# Designing an antibody Fv against CowN

The target is the N(2)-fixation sustaining protein CowN from Arcobacter nitrofigilis.

Target sequence: MSNFEIRVNESYESFKNIDCFENACVVIDNMLRVLENPKNMNIYWKKIVPMIPKAYYDRDPKSDTKEELLYLVCSNSFYLDELFEKAEDEQAINALSKCEQECC

Starting Fv, numbered sequentially along each chain: VH: QVQLVQSGAEVKKPGASVKVSCKASGYTLPYYFINWVRQATGQGLEWMGWMLLKPGLTGYAQKFQGRVTMTRNTSISTAYMELSSLRSEDTAVYYCARDDVDRDTGELNLLDVWGQGTTVTVSS VL: QSVLTQPPSVSAAPGQKVTISCSGSSSIDDDDIVYWYQQLPGTAPKLLIYSNDKRPSGIPDRFSGSKSGTSATLGITGLQTGDEADYYCGTELYDGEIYFVFGGGTKLTVL

A model of the two together, with the target as the first chain:
């Protein structure tokens, strides 16, 4: 295998490991888990929760609302970070950071 | 065209519990917040708490913390409110009411659809 | 020491205008949103005004809402006998957790 083929294969494999729909779903999983504590729920998140697209609940990456889900996460990333940091939830912080870096 | 239909009137003794149901009919997304509000005869409205039917999140008014439990069965679009350790002061009409979001503006329509009410009488 | 204070009653003749005040305590700030509910005798409440001044579909424009600072006002023009009801203001607040509060209610009599 030539050096060129090796580098192309490495790029393809790295690109193939990113699943932005699943990354967004994992962020929403963590958001809803954090919001189970009523002290973390507020008026802002009460507006956002009803906006979660059907694609999330169906876990359907072929849904016509899957890109709506990613946009919801990316457009709220600042507030999600505040929520997760206030909750001191490292799993949620890491999930958000991954989604932001790979998909936003 | 969303309707909230509640279970029938209840008569209870002090110390008992009551469980009131609230069934959503019409097309309803699982993301609605359902509130519970009560009203004693000739008195004002008193908010008891909220629930998101899916995934079953809840928040309770401080006054009812420890006595109220809100649950749901999402397969039949039904929310429940259970109030324990009943006293005569708990005699009231109990309403469920939903919150909705205006998807065009992002604004909340709080308590925009109400159930018909369920009379609970606690008699000694 | 209610969070939202309403007059217990108001009255006016058919065709006239009334206003119903809803005064917030120090717990209420400028950013808090006020809602209004109409409760006709023997019925469940109905949403009348949301977001301080907006009407749901089906509510006639003779009902209006406004908010200035911590005080809100419901206005009803062209008063009809069918407007006799109890009127409640309400707001959603946050004090470590979400909670909703109603005013004490105002009985409107059309004379």
């Amino acid at each position: 295998m030539s050096n060129f083929e090796i580098r192309v294969n490495e790029s393809y494999e790295s690109f193939k490991n990113i699943d932005c729909f699943e990354n967004a779903c994992v962020v929403i999983d963590n958001m809803l888990r954090v919001l189970e504590n009523p002290k973390n729920m507020n008026i802002y998140w009460k507006k956002i929760v009803p906006m979660i697209p059907k694609a999330y609940y169906d876990r359907d990456p072929k849904s016509d609302t899957k890109e709506e889900l990613l946009y919801l996460v990316c457009s709220n990333s600042f507030y999600l970070d505040e929520l997760f940091e206030k909750a001191e939830d490292e799993q949620a912080i890491n999930a958000l950071s991954k989604c932001e870096q790979e998909c936003c | 065209q969303v309707q909230l239909v509640q279970s029938g009137a209840e008569v209870k003794k002090p110390g008992a519990s009551v469980k009131v149901s609230c069934k959503a009919s019409g097309y309803t997304l699982p993301y609605y917040f359902i509130n519970w509000v009560r009203q004693a005869t000739g008195q004002g409205l008193e908010w008891m708490g909220w629930m998101l039917l899916k995934p079953g999140l809840t928040g309770y008014a401080q006054k009812f913390q420890g006595r109220v439990t809100m649950t749901r069965n999402t397969s039949i679009s039904t929310a429940y409110m259970e109030l324990s350790s009943l006293r005569s002061e708990d005699t009231a009409v109990y309403y469920c009411a939903r919150d909705d979001v205006d998807r065009d503006t992002g604004e909340l329509n709080l308590l925009d659809v109400w159930g018909q009410g369920t009379t609970v009488t606690v008699s000694s | 020491q209610s969070v939202l204070t309403q007059p217990p009653s108001v009255s006016a003749a058919p065709g006239q205008k009334v206003t119903i005040s809803c005064s917030g305590s120090s717990s209420i700030d400028d950013d808090d949103i006020v809602y209004w509910y109409q409760q006709l005798p023997g019925t469940a409440p109905k949403l009348l005004i949301y977001s301080n001044d907006k009407r749901p579909s089906g509510i006639p424009d003779r009902f209006s809402g406004s908010k200035s600072g911590t005080s809100a006002t419901l206005g009803i023009t062209g008063l009809q006998t069918g407007d006799e009801a109890d009127y409640y203001c309400g707001t959603e607040l946050y004090d470590g957790e979400i909670y909703f509060v109603f005013g004490g209610g105002t009985k409107l009599t059309v004379l």

Every structure and outcome here is a computed prediction, with no experimental measurement behind it.

## Design 1

Heavy-chain Pro55 rests on target Leu32, Leu57 lies against target Glu36, and Arg103 hydrogen-bonds to the backbone of target Pro50. What do P55I, L57N and R103V do?

Result: Predicted affinity is about the same, so the starting Fv remains the working design. Ile55 and Asn57 keep the old partners, and Asn57 adds a hydrogen bond to the backbone of target Leu35. Val103 loses the arginine's bond, so gain and loss may cancel.

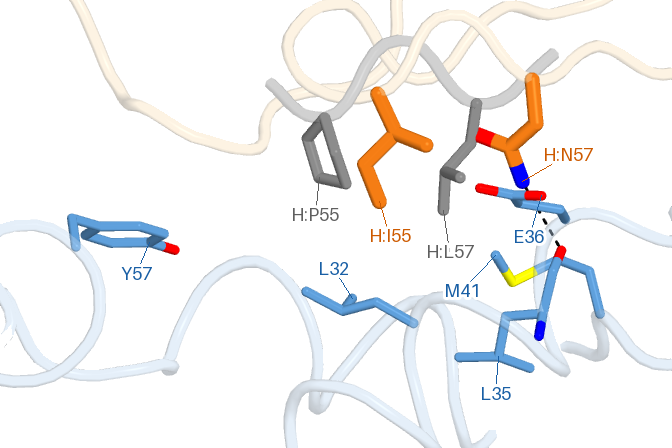
Heavy-chain L57N and P55I near target Leu32, Leu35 and Glu36, with old side chains gray, new ones orange and target residues blue. Dashes in these pictures mark polar contacts in a single prediction; the text follows the consensus of the predictions, so the two can differ.

## Design 2

Light-chain Glu92 forms a salt bridge with target Lys46, while Ile98 nestles against target Met41, Asn42, Ile43 and Lys46. What if light-chain E92D and I98L accompany heavy-chain R103E?

Result: The ranking hardly moves, and nothing is adopted. Leu98 keeps the same neighbors, the shorter Asp92 trades its bridge for contact with target Ile43, and Glu103 has no steady partner. New packing elsewhere may compensate.

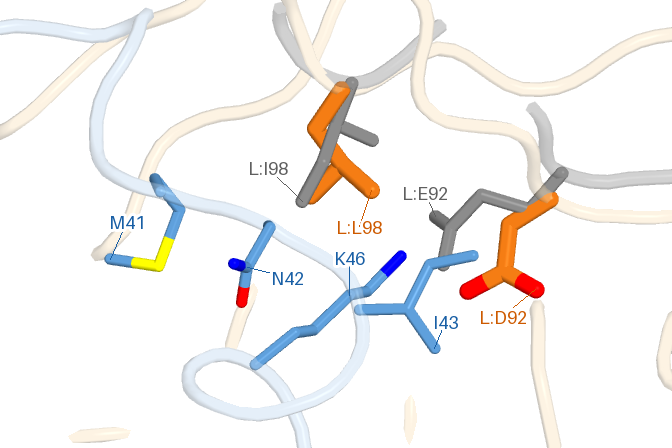
Light-chain I98L and E92D beside target Met41, Asn42, Ile43 and Lys46.

## Design 3

Heavy-chain Leu53 has no lasting target contact, whereas Arg103 bonds to target Pro50. How do heavy-chain L53P and R103T fare with light-chain I98L?

Result: This version is predicted to bind better and becomes the working design. Leu98 preserves its contacts, Thr103 grazes target Met51, and Pro53 stays off the target. The contacts do not explain the gain, though proline might stiffen CDR-H2 in a useful shape.

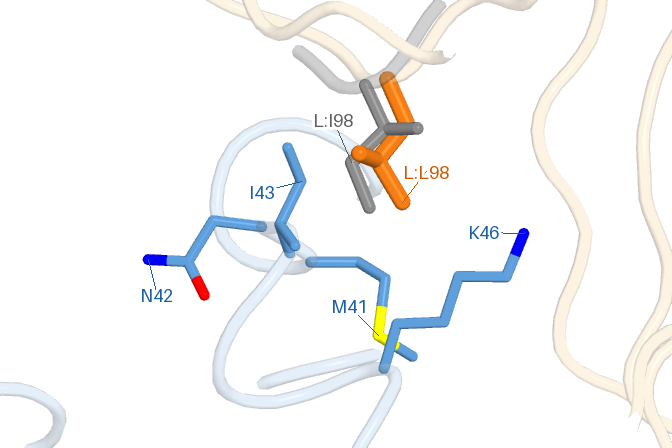
Light-chain I98L against target Met41, Asn42, Ile43 and Lys46.

## Design 4

Light-chain Tyr94 hydrogen-bonds to the backbone of target Lys39 and leans on target Asn42. Light-chain Glu97 touches that lysine too, and Gly96 skims it. What follows from Y94H, G96Q and E97V?

Result: Predicted affinity falls sharply, and the Fv cannot be placed reliably. Losing the tyrosine's fit, the glycine's flexibility or an acid near the lysine could each contribute.

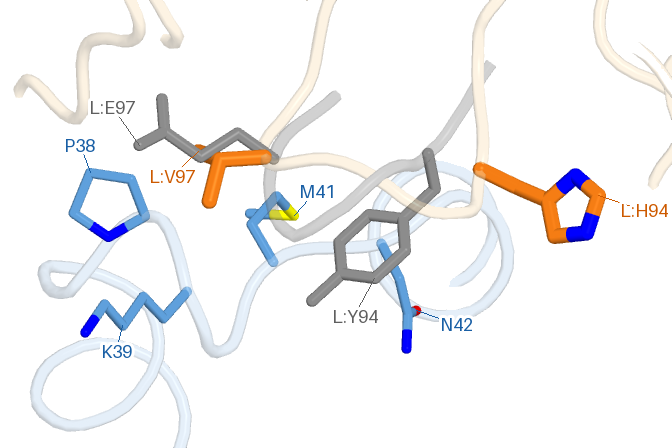
Light-chain E97V and Y94H with target Pro38, Lys39, Met41 and Asn42.

## Design 5

Heavy-chain Leu52 touches target Val49, and light-chain Tyr94 and Leu98 meet the target around Asn42. What happens with heavy-chain L52M plus light-chain Y94E and L98T?

Result: The design ranks far lower. The Fv shifts, Met52 meets target Pro50, and both new light-chain residues only brush the surface. CDR-L3 probably needs more nonpolar bulk than they offer.

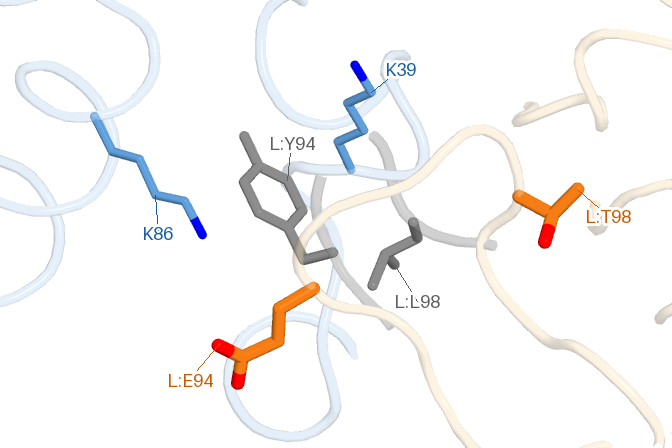
Light-chain L98T and Y94E near target Lys39 and Lys86, with the earlier binder superimposed.

## Design 6

Light-chain Glu92 pairs with target Lys46, and Glu97 lies along target Lys39. What is the effect of E92Y and E97Q?

Result: The Fv is predicted to bind much worse, and its position becomes uncertain. Removing two negative charges may weaken attraction to this lysine-rich surface.

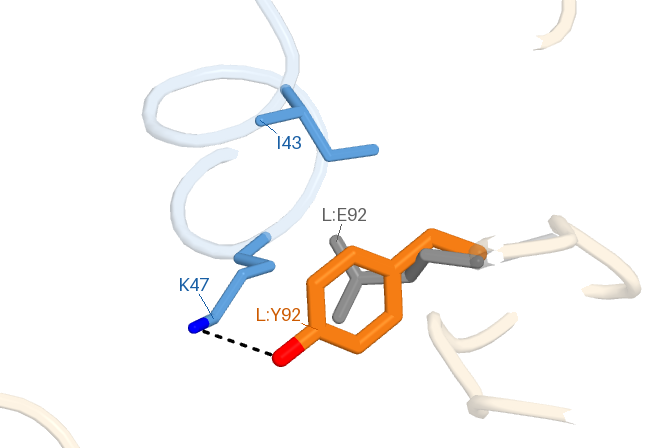
Light-chain E92Y with target Ile43 and Lys47, the earlier binder overlaid.

## Design 7

Heavy-chain Leu52 and Val101 touch target Val49 and Pro50, respectively. How do the larger side chains of L52Y and V101I fare?

Result: Predicted affinity rises, and both replacements enter the working design. Tyr52 spans target Val49 and Pro50, while Ile101 reaches target Lys47 as well as Pro50. Fuller coverage of this helix's nonpolar surface is the likely reason, although neither replacement is tested alone.

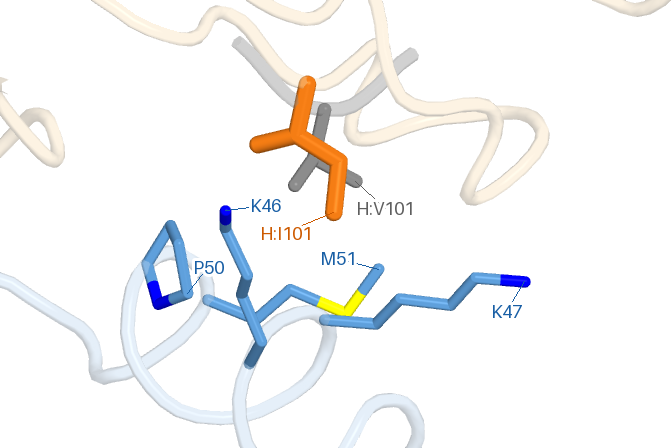
Heavy-chain V101I beside target Lys46, Lys47, Pro50 and Met51.

## Design 8

Heavy-chain Ile101 covers target Lys47 and Pro50, and light-chain Glu92 still pairs with target Lys46. What about heavy-chain I101D with light-chain E92Y?

Result: Predicted affinity decreases. Asp101 finds no steady partner, Tyr92 offers target Lys46 a hydrogen bond in place of the salt bridge, and light-chain Tyr94 loses its backbone bond. Lost packing and lost charge pairing may both matter.

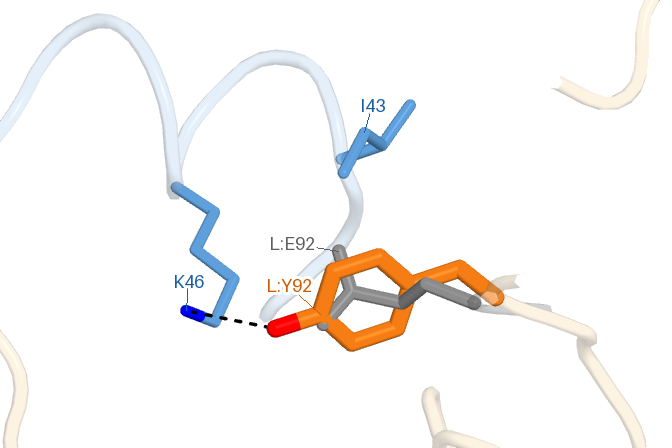
Light-chain E92Y beside target Ile43 and Lys46.

## Design 9

Heavy-chain Tyr52 covers target Val49 and Pro50, Lys54 meets target Tyr57 through packing and a backbone hydrogen bond, and Asn109 has no regular contact. Where do Y52V, K54V and N109R lead?

Result: The design ranks much lower, with no dependable placement. The valines may be too short, and the arginine may suit the target's lysines poorly.

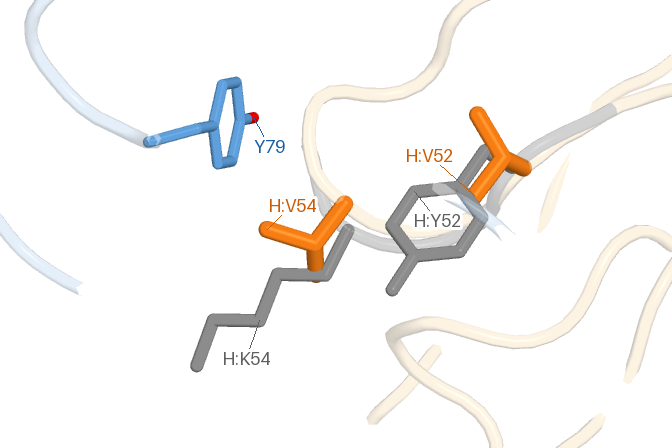
Heavy-chain Y52V and K54V with target Tyr79, the earlier binder overlaid.

## Design 10

Heavy-chain Phe33 touches target Met41, Lys46 and Pro50. Heavy-chain Lys54 meets target Tyr57, and light-chain Glu92 meets target Lys46. What do F33Q, K54W and E92W bring?

Result: Predicted affinity falls steeply, leaving the arrangement uncertain. Plausible causes are the loss of a central aromatic ring and a charge pair, or crowding by the tryptophans.

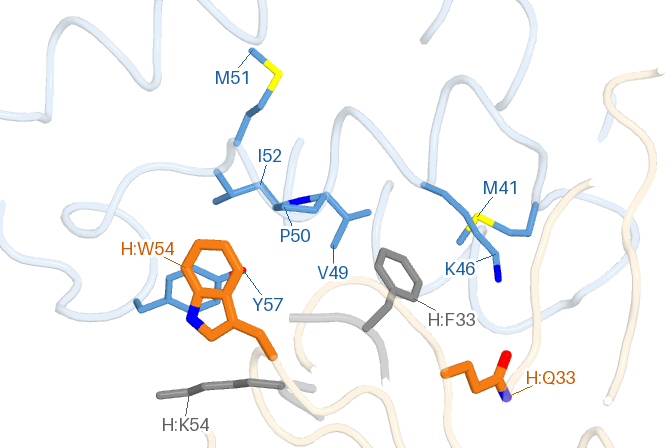
Heavy-chain K54W and F33Q with target Met41, Lys46, Pro50 and Tyr57.

## Design 11

Heavy-chain Lys54 and Pro55 sit against target Tyr57 and Leu32, while Thr58 just reaches target Pro38. How does the Fv respond to K54V, P55A and T58P?

Result: It is predicted to bind far worse. The new residues keep those neighbors, but heavy-chain position 54 and light-chain Tyr94 lose their hydrogen bonds. Removing one proline and adding another may reshape CDR-H2.

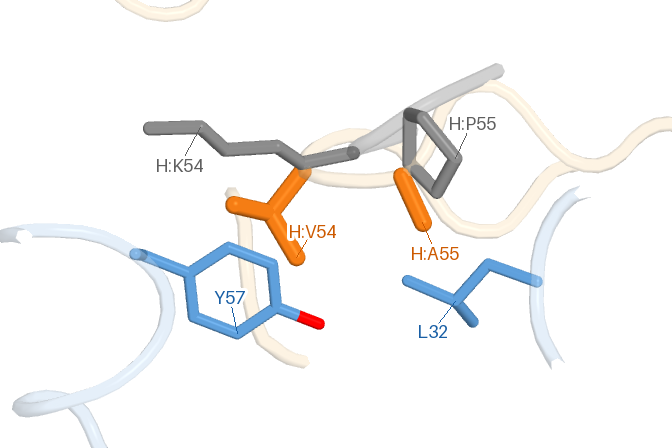
Heavy-chain P55A and K54V beside target Leu32 and Tyr57.

## Design 12

Heavy-chain Tyr31 touches target Tyr57, and heavy-chain Leu57 touches target Leu35 and Glu36. What changes with Y31W and L57W?

Result: Predicted affinity holds roughly level, and the working design stays. Trp31 keeps its partner, and Trp57 additionally reaches target Leu32, Met41 and Val49. Heavy-chain Tyr52 and Pro55 and light-chain Leu98 each give up some contact, so the bulk may merely redistribute packing.

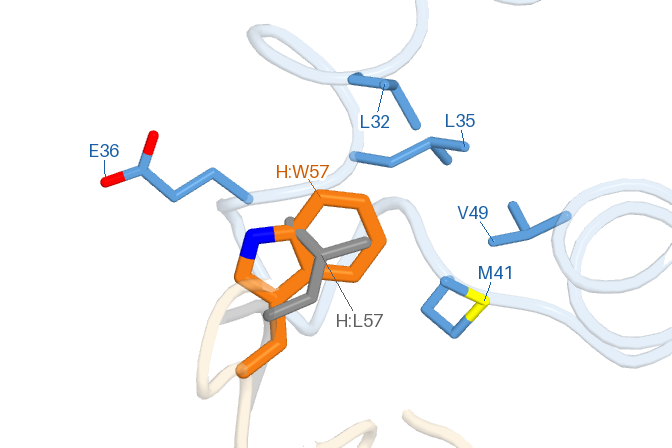
Heavy-chain L57W among target Leu32, Leu35, Glu36, Met41 and Val49.

## Design 13

Heavy-chain Gly59 grazes target Pro38, light-chain Glu92 bridges to target Lys46, and light-chain Gly96 skims target Lys39. What comes of G59W, E92Q and G96E?

Result: The design ranks lower. Trp59 bonds to the backbone of target Leu35 and Glu96 pairs with target Lys39, but Gln92 makes no salt bridge. The Fv also shifts, taking heavy-chain Phe33 and Trp50 off target Met41, and these losses seem to outweigh the gains.

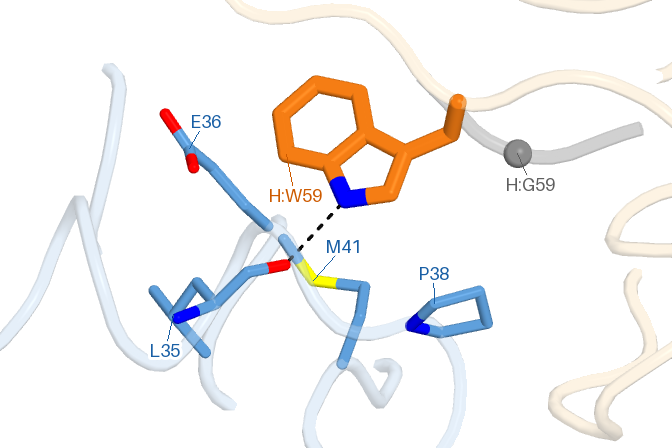
Heavy-chain G59W near target Leu35, Glu36, Pro38 and Met41.

## Design 14

Heavy-chain Trp50 rests on target Met41, heavy-chain Ile101 on target Lys47 and Pro50, and light-chain Gly96 lightly on target Lys39. How do W50F, I101W and G96W perform?

Result: Predicted affinity decreases greatly. All three new rings find contacts, but the Fv moves, and heavy-chain positions 33 and 101 both leave target Pro50. The added tryptophans may be too large for the original fit.

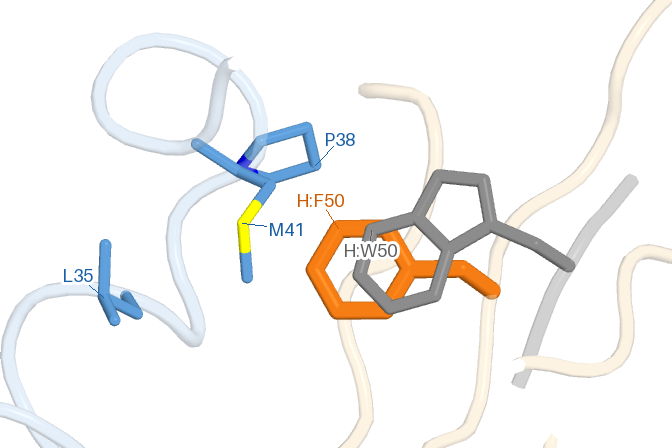
Heavy-chain W50F near target Leu35, Pro38 and Met41.

## Design 15

Heavy-chain Ile34 has no steady target partner, Tyr52 spans target Val49 and Pro50, and Lys54 bonds to target Tyr57. What do I34V, Y52L and K54V produce?

Result: This Fv is predicted to bind much worse. Leu52 no longer reaches target Pro50, and Val54 keeps its packing without the hydrogen bond. These modest losses may only partly explain so large a drop.

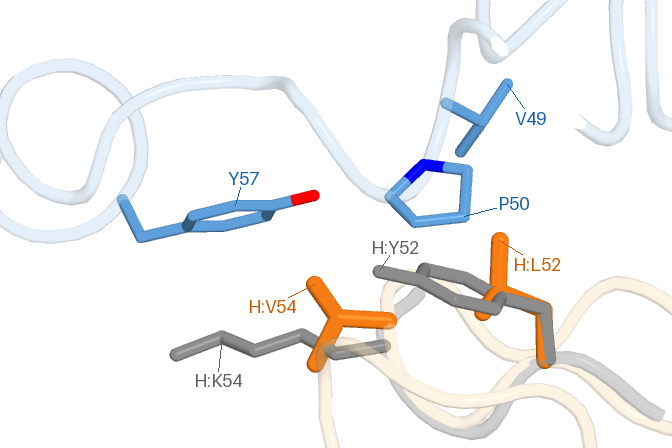
Heavy-chain Y52L and K54V beside target Val49, Pro50 and Tyr57.

## Design 16

Heavy-chain Thr58 and Thr103 brush target Pro38 and Met51, and Asp100 makes no lasting contact. What happens with T58K, D100Y and T103L?

Result: The design ranks far lower, and no trustworthy placement emerges. The old contacts do not explain this, but a more positive charge or an altered CDR-H3 shape could.

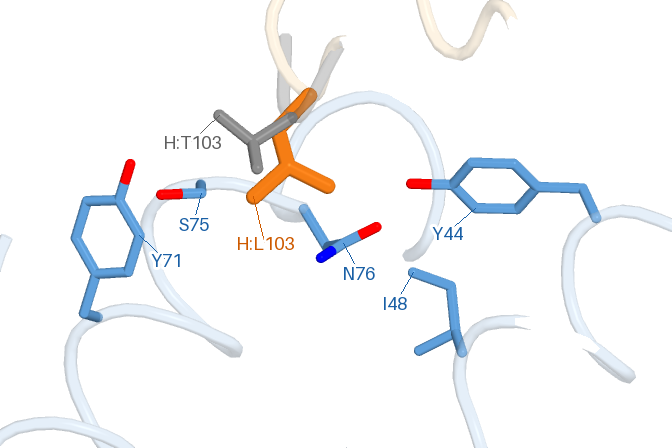
Heavy-chain T103L with target Tyr44, Ile48 and Tyr71, the earlier binder overlaid.

## Design 17

Heavy-chain Lys54 meets target Tyr57, heavy-chain Leu108 lies against target Lys47, and light-chain Asp53 has no steady partner. What is the effect of K54I, L108D and D53N?

Result: Predicted affinity increases slightly, and all three join the working design. Asp108 forms a salt bridge with target Lys47, a plausible contributor that is not tested alone. Ile54 touches target Tyr57 without the hydrogen bond, suggesting that this bond is dispensable.

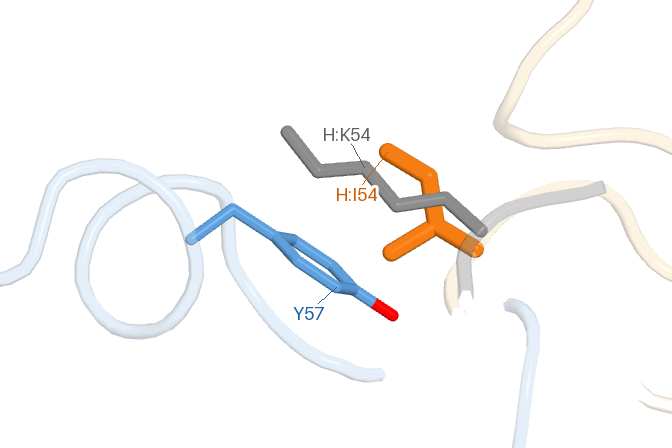
Heavy-chain K54I beside target Tyr57.

## What CowN wants from a binder

Design 17 is the best overall and is predicted to bind far better than the start. It carries heavy-chain L52Y, L53P, K54I, V101I, R103T and L108D, plus light-chain D53N and I98L.

Final Fv: VH: QVQLVQSGAEVKKPGASVKVSCKASGYTLPYYFINWVRQATGQGLEWMGWMYPIPGLTGYAQKFQGRVTMTRNTSISTAYMELSSLRSEDTAVYYCARDDIDTDTGEDNLLDVWGQGTTVTVSS VL: QSVLTQPPSVSAAPGQKVTISCSGSSSIDDDDIVYWYQQLPGTAPKLLIYSNNKRPSGIPDRFSGSKSGTSATLGITGLQTGDEADYYCGTELYDGELYFVFGGGTKLTVL

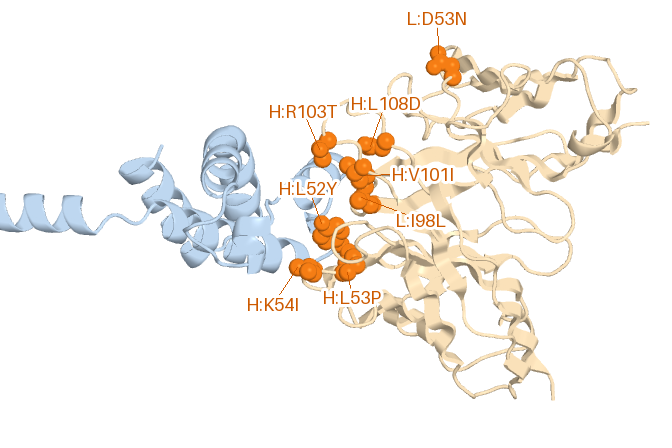
The final complex, with the target pale blue, the binder pale orange and side chains that differ from the start as orange spheres.

The predictions favor a nonpolar core over target Met41, Val49 and Pro50, built from aromatic heavy-chain Phe33, Trp50 and Tyr52, with medium-sized aliphatic residues at heavy-chain 101 and light-chain 98. Light-chain Tyr94 holds the target at Lys39 and Asn42, while heavy-chain Tyr31 and Ile54 cover target Tyr57.

They also favor acids facing the target's lysines: heavy-chain Asp99 and light-chain Glu92 at Lys46, heavy-chain Asp108 at Lys47, and light-chain Glu97 near Lys39.

Replacements come in groups, so the warnings are tentative. Every design with a neutral residue at light-chain 92, a replacement of light-chain Tyr94 or heavy-chain Thr58, or valine at heavy-chain 54 ranks lower. Added tryptophans bring no predicted gain here, apparently because their new contacts come at the expense of existing ones.